# A helical minibinder against a DUF4440 domain

A proline sits in one strand of this site, offering its nonpolar ring amid a spread of acidic side chains. The target is a DUF4440 domain-containing protein from Actinomycetes, and the binder is a 94-residue minibinder. All structures and binding effects described here are computed, not measured.

Target sequence: MTDRDYTLVTDIEKHQEAFGIAFNSGDAAAVNAMYTEDAVGVWEPGNPLRGQPRRDYLVEFLKVRKPSVEAVVRQQLVVGRTAQLVVEWQMDLLDENGEPESLEGVAIDVLHQGEDGYWRYVVDNPFGVSGPWAAEDTEDTGDTGDTDRT

Starting binder sequence: SRIRRIQRIIARIEDLKFEVRKTTNKIEKLTRYKKEVKEEIKELPNDPDPEEEREKKKEKKEKIIKKIIELLAESEVTLKKLKKAIKRLEALLQ

This is the structural model for those sequences.
């Protein structure tokens, strides 16, 4: 009872704050513990990562890009042991040249409450409301319309 | 209705407060990073690399500091605008 993982939560309403604390600390082990074993992270659009590649990506990202995130949960839907969160976020980090940059987005995340009572990501999809949406498509689908006139 | 108008003003204030929190945290992080980079420049004379490589590192770090200063200036302007907007909206609530 004296040792607990303070980054994991049993109350879904506390998850986003706990994630932010772990993420902003740069502790990759604490952050990775907030994911299920088979969780998928879509941390680059169109490039889902699972398993060890997902865990390794996070380790490298926290180490090299030194990010911090601010977020607000805009929607929370809970059915049994499954939750979907819509999260508006901004991240300040370093680019490849060590210069500051900012990213932002609206995530669509899915969590599962395990038998141990803790909520963990099953899907971490920070760009869930943004593209690319269309398949890579070489078909020309349109006629030319009139050119715009002012 | 009056109640719906008040609710919209409150929601807008909360959105602006989130923007303030993001901007404040950015200023704090940039200020801390600027200090770290300045310290790295101070330690370059102790770097075992050849002088030419040390000068390239210095130039790169000075570019980073210049970028940070620009971002801090932009963020301070943004923060002032956000706080003013919040005050205006709060005045509408009495």
């Amino acid at each position: 009872m004296t040792d607990r993982d303070y980054t994991l939560v049993t109350d879904i309403e506390k998850h986003q704050e706990a994630f932010g604390i772990a993420f902003n600390s740069g502790d990759a082990a604490a952050v990775n513990a907030m994911y299920t074993e088979d969780a998928v992270g879509v941390w680059e659009p169109g490039n889902p990562l699972r398993g060890q590649p997902r865990r390794d990506y996070l380790v490298e990202f926290l180490k090299v890009r030194k990010p911090s995130v601010e977020a607000v949960v805009r929607q929370q839907l809970v059915v049994g042991r499954t939750a979907q969160l819509v999260v508006e976020w901004q991240m300040d980090l370093l680019d490849e040249n060590g210069e500051p940059e900012s990213l932002e987005g609206v995530a669509i995340d899915v969590l599962h409450q395990g038998e141990d009572g803790y909520w963990r990501y099953v899907v971490d999809n920070p760009f869930g409301v943004s593209g690319p949406w269309a398949a890579e498509d070489t078909e020309d689908t349109g006629d030319t319309g009139d050119t715009d006139r002012t | 209705s009056r109640i719906r108008r008040i609710q919209r003003i409150i929601a807008r204030i909360e959105d602006l407060k989130f923007e303030v929190r993001k901007t404040t945290n950015k200023i704090e992080k940039l200020t801390r990073y600027k200090k770290e980079v300045k310290e790295e420049i101070k330690e370059l004379p102790n770097d075992p690399d050849p002088e030419e490589e040390r000068e390239k590192k210095k130039e790169k770090k000075e570019k980073i500091i210049k970028k940070i200063i620009e971002l801090l200036a932009e963020s301070e302007v943004t923060l002032k605008k956000l706080k003013k907007a919040i005050k205006r909206l709060e005045a509408l609530l009495q």

The binder's first helix crosses the target's strands from R74, past E70 and D92, to L94 and the proline, P100. Its second helix meets target residues N97 to P100. Mutations always refer to the binder, and each trial is compared with the parent sequence, the best design so far.

## The acidic strands and the proline patch

The first trial, R21L+K26N+K63Y, is far inferior by the score. In the parent, R21 and K63 form salt bridges with target E70 and E99, while K26 rests against target D92. The variant cannot be placed reliably, plausibly because it gives up positive charges that face an acidic surface.

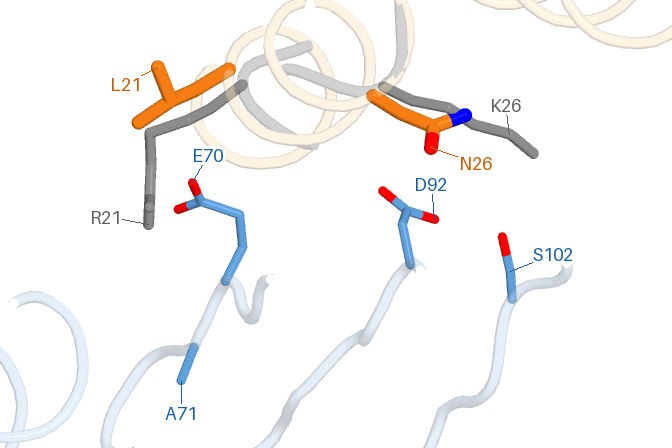
R21L and K26N near target E70, A71, D92 and S102, with the variant laid onto the parent's pose (old side chains gray, new ones orange, target residues blue). The close-ups each come from a single predicted structure, whose polar contacts are dashed; some don't hold up in repeat predictions, and the text doesn't count them.

With Y33R+E76F, the modelled interface deteriorates sharply. Arginine keeps the tyrosine's contact with target L94 and its hydrogen bond to the G98 backbone, but misses P100. Binder K29 also loses hydrogen bonds to target S68 and D92, and binder N25 switches from bonding E70 to S68. Position 76, in the second helix, stays clear of the target with either residue.

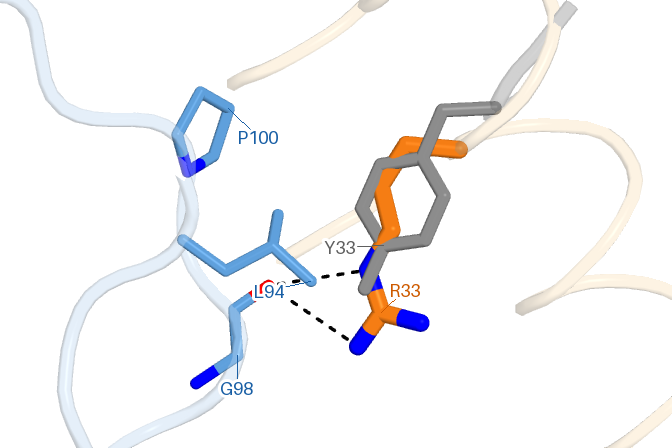
Y33R with target L94, G98 and P100.

K26R+A85T is expected to enhance affinity. Where lysine only leans on target D92, arginine adds a salt bridge to it and a hydrogen bond to target S102. Its broad guanidinium group can serve both partners, which likely explains the gain, although the mutation is not tested alone. Position 85 makes no lasting contact before or after. Both mutations enter the parent sequence.

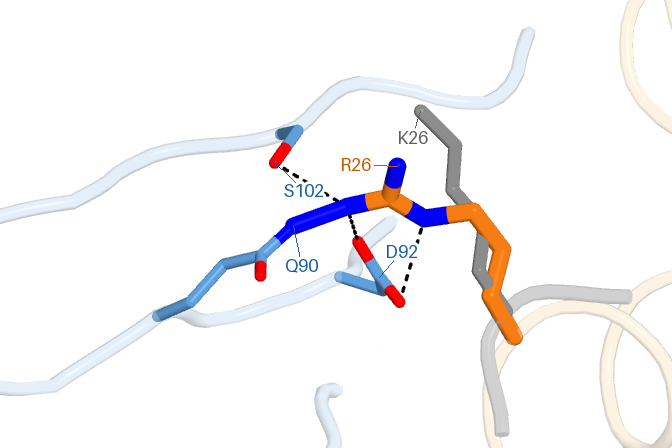
K26R with target Q90, D92 and S102.

## Along the first helix

F18L+K29A+L30I is a much poorer predicted binder. The parent's F18 lies across target E70, A71, V72 and E88, its K29 hydrogen-bonds to S68 and the backbones of K66 and D92, and its L30 touches P100. Shrinking or reshaping these side chains together leaves no dependable bound model, so their effects cannot be separated.

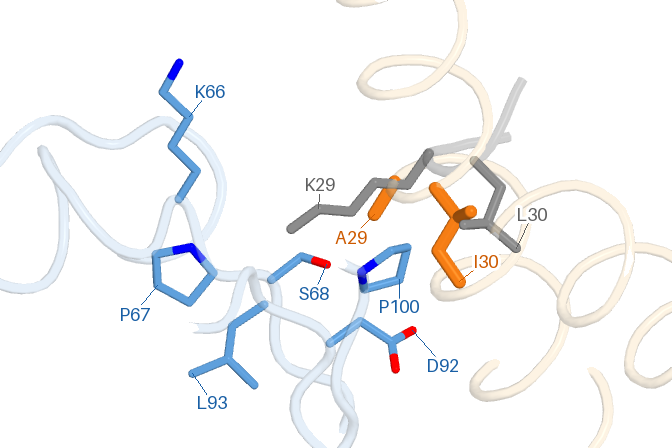
K29A and L30I, laid onto the parent's pose, with target K66, S68, D92 and P100 among the residues drawn.

D15F+R26N+L71I is expected to reduce affinity greatly. Phenylalanine cannot replace the salt bridge from D15 to target R74, and asparagine lacks the charge and reach that R26 brings to target D92 and S102. The second helix's L71, which touches target P100, also changes shape. How the variant would dock is uncertain.

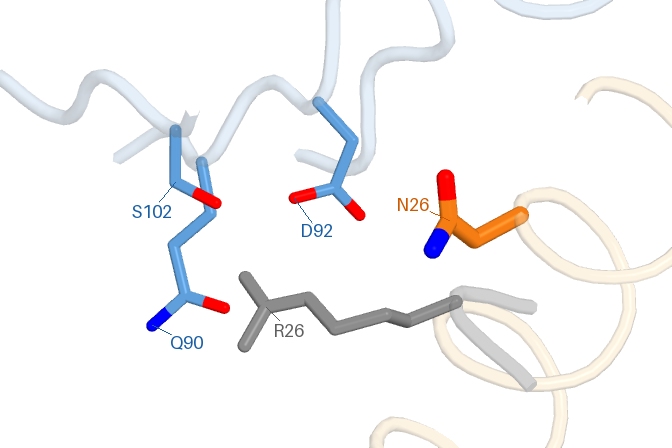
R26N with target Q90, D92 and S102.

R26K+Y33R proves far inferior by the score. K26 still reaches target D92 and S102, but the salt bridge disappears. R33 keeps the tyrosine's contacts with target L94 and G98. Elsewhere, binder R21 and K22 fit less closely against target E70, and binder K29 releases S68, suggesting a looser seat for the whole helix.

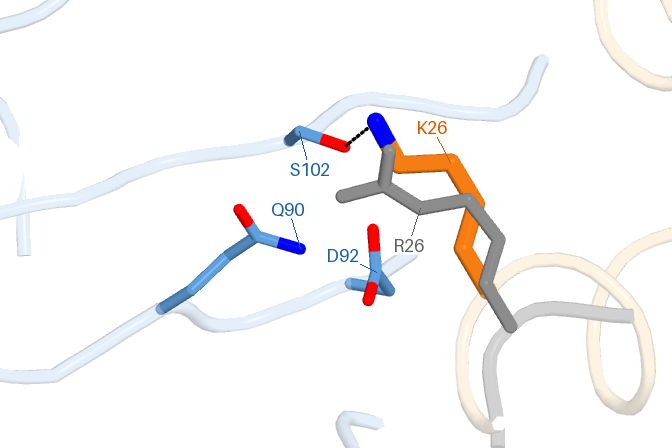
R26K with target Q90, D92 and S102.

The modelled interface deteriorates severely with R26M+K63R, and no trustworthy placement emerges. Methionine is long but neutral, so it cannot reproduce the salt bridge from R26 to target D92. Position 63, paired with target E99 in the parent, keeps its charge, which makes R26M the likelier cause.

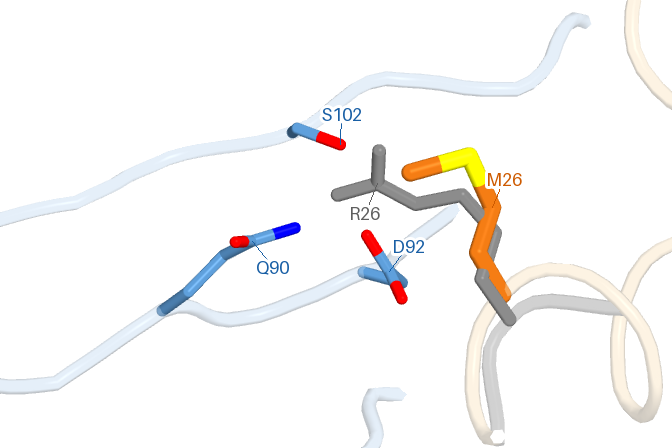
R26M with target Q90, D92 and S102.

F18L+R26K+I68V is expected to be a far weaker binder. These conservative mutations trim the ring over target V72, the arginine at target D92 and the second-helix isoleucine against target P100. The bound arrangement is unresolved, but several small losses of surface may add up.

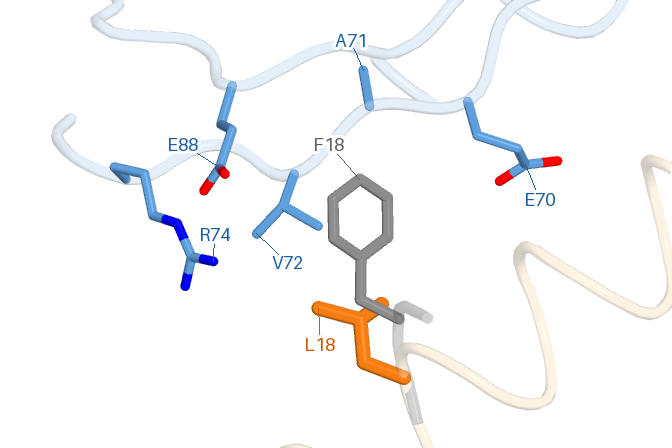
F18L with target E70, A71, V72, R74 and E88.

For D15A+N25D+K29R, predicted affinity falls steeply, and the model finds no convincing way to dock. Alanine removes the partner of target R74. N25 hydrogen-bonds to target E70, so an aspartate there would probably meet repulsion. Arginine may also fit poorly where K29 bonds to target S68 and nearby backbone.

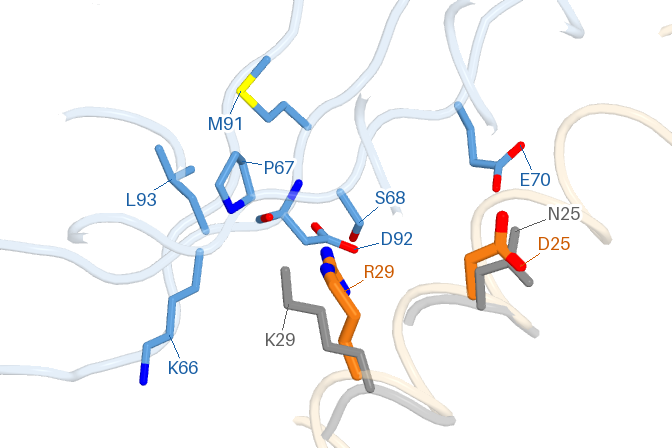
K29R and N25D, laid onto the parent's pose, with target K66, S68, E70 and D92 among the residues drawn.

## Around target L94 and P100

A11K+K29F+Y33R is a better predicted binder. F29 trades the lysine's hydrogen bonds for a broad fit against target D92, L93, L94 and P100, and covering this partly nonpolar patch is the likeliest source of the gain. R33 retains the contacts with target L94 and G98. K11 and R33 come near target R74 and K66 respectively, both positive, so neither is an obvious benefit.

Other binder residues adjust: E36 forms a salt bridge with target K66, I64 meets E99, and N25 moves its hydrogen bond from E70 to S68, while K60 and K63 release N97 and E99. Y33R appears in earlier, poorer variants, so its effect may depend on its neighbors. All three mutations join the parent sequence.

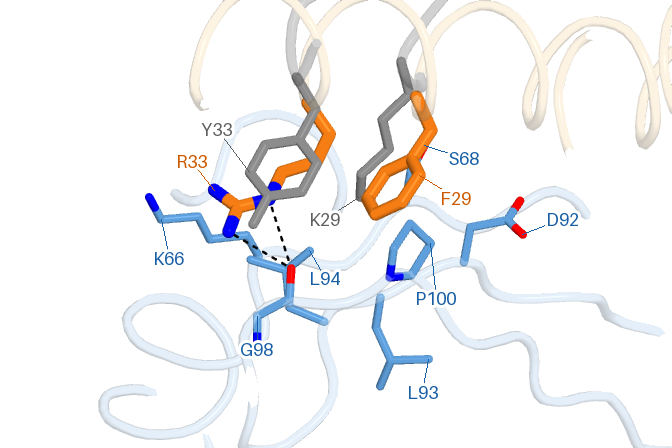
K29F and Y33R, with target K66, D92, L93, L94, G98 and P100 among the residues drawn.

R21H+R33Y+L71F is inferior by the score. Histidine hydrogen-bonds to target E70 but lacks the arginine's salt bridge and its bond to the target A71 backbone. Y33 meets target L94 and G98, and F71 still touches target P100. Binder F29, however, slips off that proline, and a new salt bridge from binder K67 to target E99 apparently does not compensate.

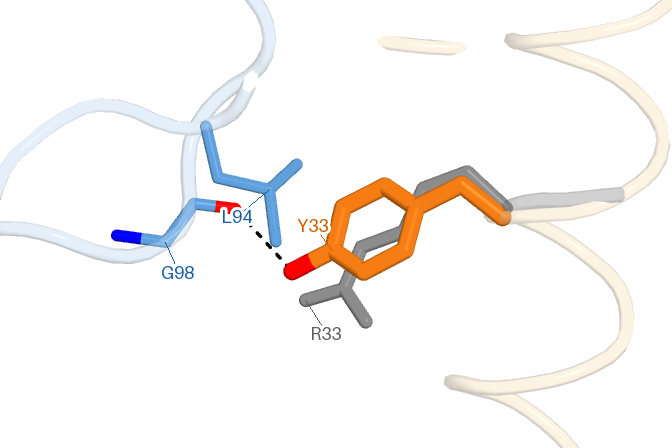
R33Y with target L94 and G98.

R26T+F29N+R33F is expected to reduce affinity sharply. T26 hydrogen-bonds to target D92 but loses the salt bridge and the link to S102. N29 bonds to target S68 and D92 while leaving L93, L94 and P100. F33 touches target L94 but cannot hydrogen-bond to G98, and binder I68 comes away from P100. Small polar side chains seem a poor exchange for the larger ones here.

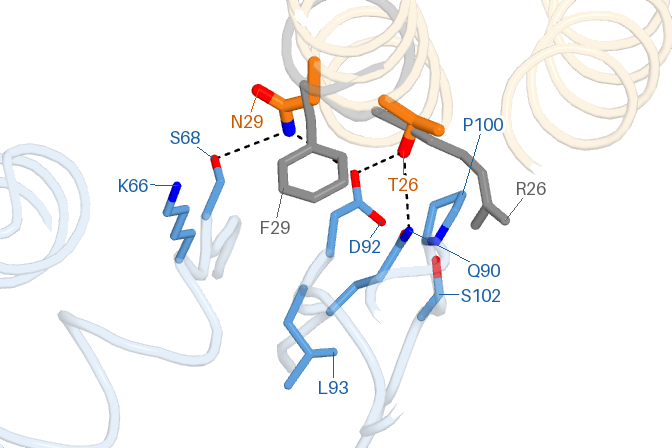
F29N and R26T, with target S68, D92, L93, P100 and S102 among the residues drawn.

## The strand face around target E70 and V72

F18L+E19A yields a poorer predicted binder. L18 reaches only target V72, whereas the ring also spans E70, A71 and E88. Position 19 has no persistent contact in either design. Binder K22 gains a salt bridge to target E88, but binder F29 and I64 lose P100 and E99. The reduced coverage at position 18 is the more likely explanation.

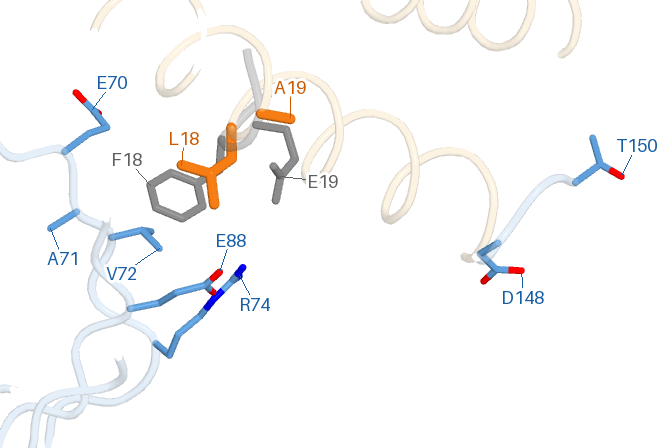
F18L and E19A, with target E70, A71, V72, R74 and E88 among the residues drawn.

With R21N+F29V, the modelled interface deteriorates greatly. N21 still touches target E70, without the salt bridge or the hydrogen bond to A71. V29 meets only target D92, falling short of L93, L94 and P100. This suggests that position 29 needs size as well as hydrophobicity.

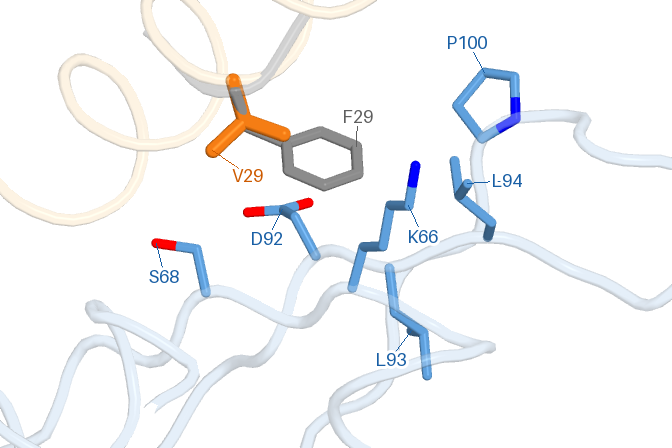
F29V with target K66, S68, D92, L93, L94 and P100.

K11R+K22G is expected to be a weaker binder. R11 no longer sits near the positive target R74, which should do no harm. G22 forms a backbone hydrogen bond to target Q90 but has no side chain to lay against E70 and Q90, and binder F29 loses P100. Glycine may also destabilize the helix.

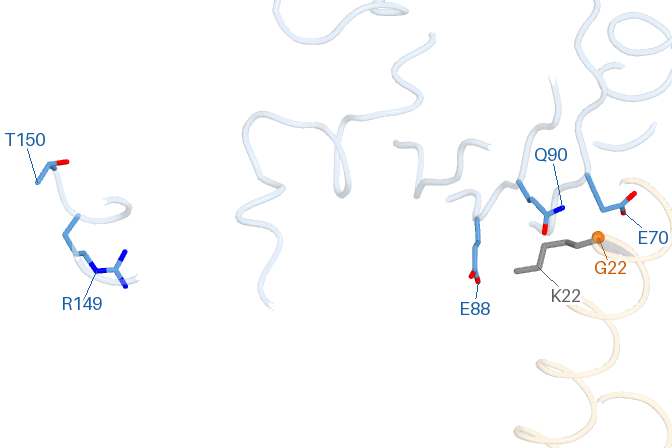
K22G, with target E70, E88 and Q90 among the residues drawn.

## What the target wants from a binder

The best design carries A11K+K26R+K29F+Y33R+A85T. It is far superior to the start by the score, and its interface is predicted with confidence.

Final binder sequence: SRIRRIQRIIKRIEDLKFEVRKTTNRIEFLTRRKKEVKEEIKELPNDPDPEEEREKKKEKKEKIIKKIIELLAESEVTLKKLKKTIKRLEALLQ

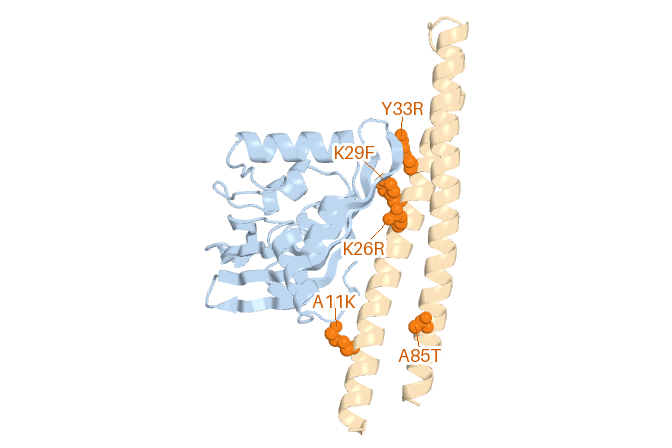
The final complex, with the target pale blue, the binder pale orange and the side chains that differ from the start shown as orange spheres.

The predictions favor a first helix with large aromatic side chains at position 18, over target V72, and at position 29, against target L93, L94 and P100. Between them, they favor arginines at 21 and 26, which pair with target E70 and D92 and also hydrogen-bond to A71 and S102.

In support, binder D15 and E36 complement target R74 and K66, K22 lies along E70 and Q90, and N25 bonds to S68. Position 33 appears to suit a long side chain that touches target L94 and donates a hydrogen bond to G98. Binder L30, I68 and L71 surround the proline with nonpolar surface.

The predictions argue against smaller residues at 18 and 29, shorter or neutral ones at 21 and 26, glycine at 22 and probably an acid at 25. Every trial combines mutations, so these preferences for individual positions remain inferences.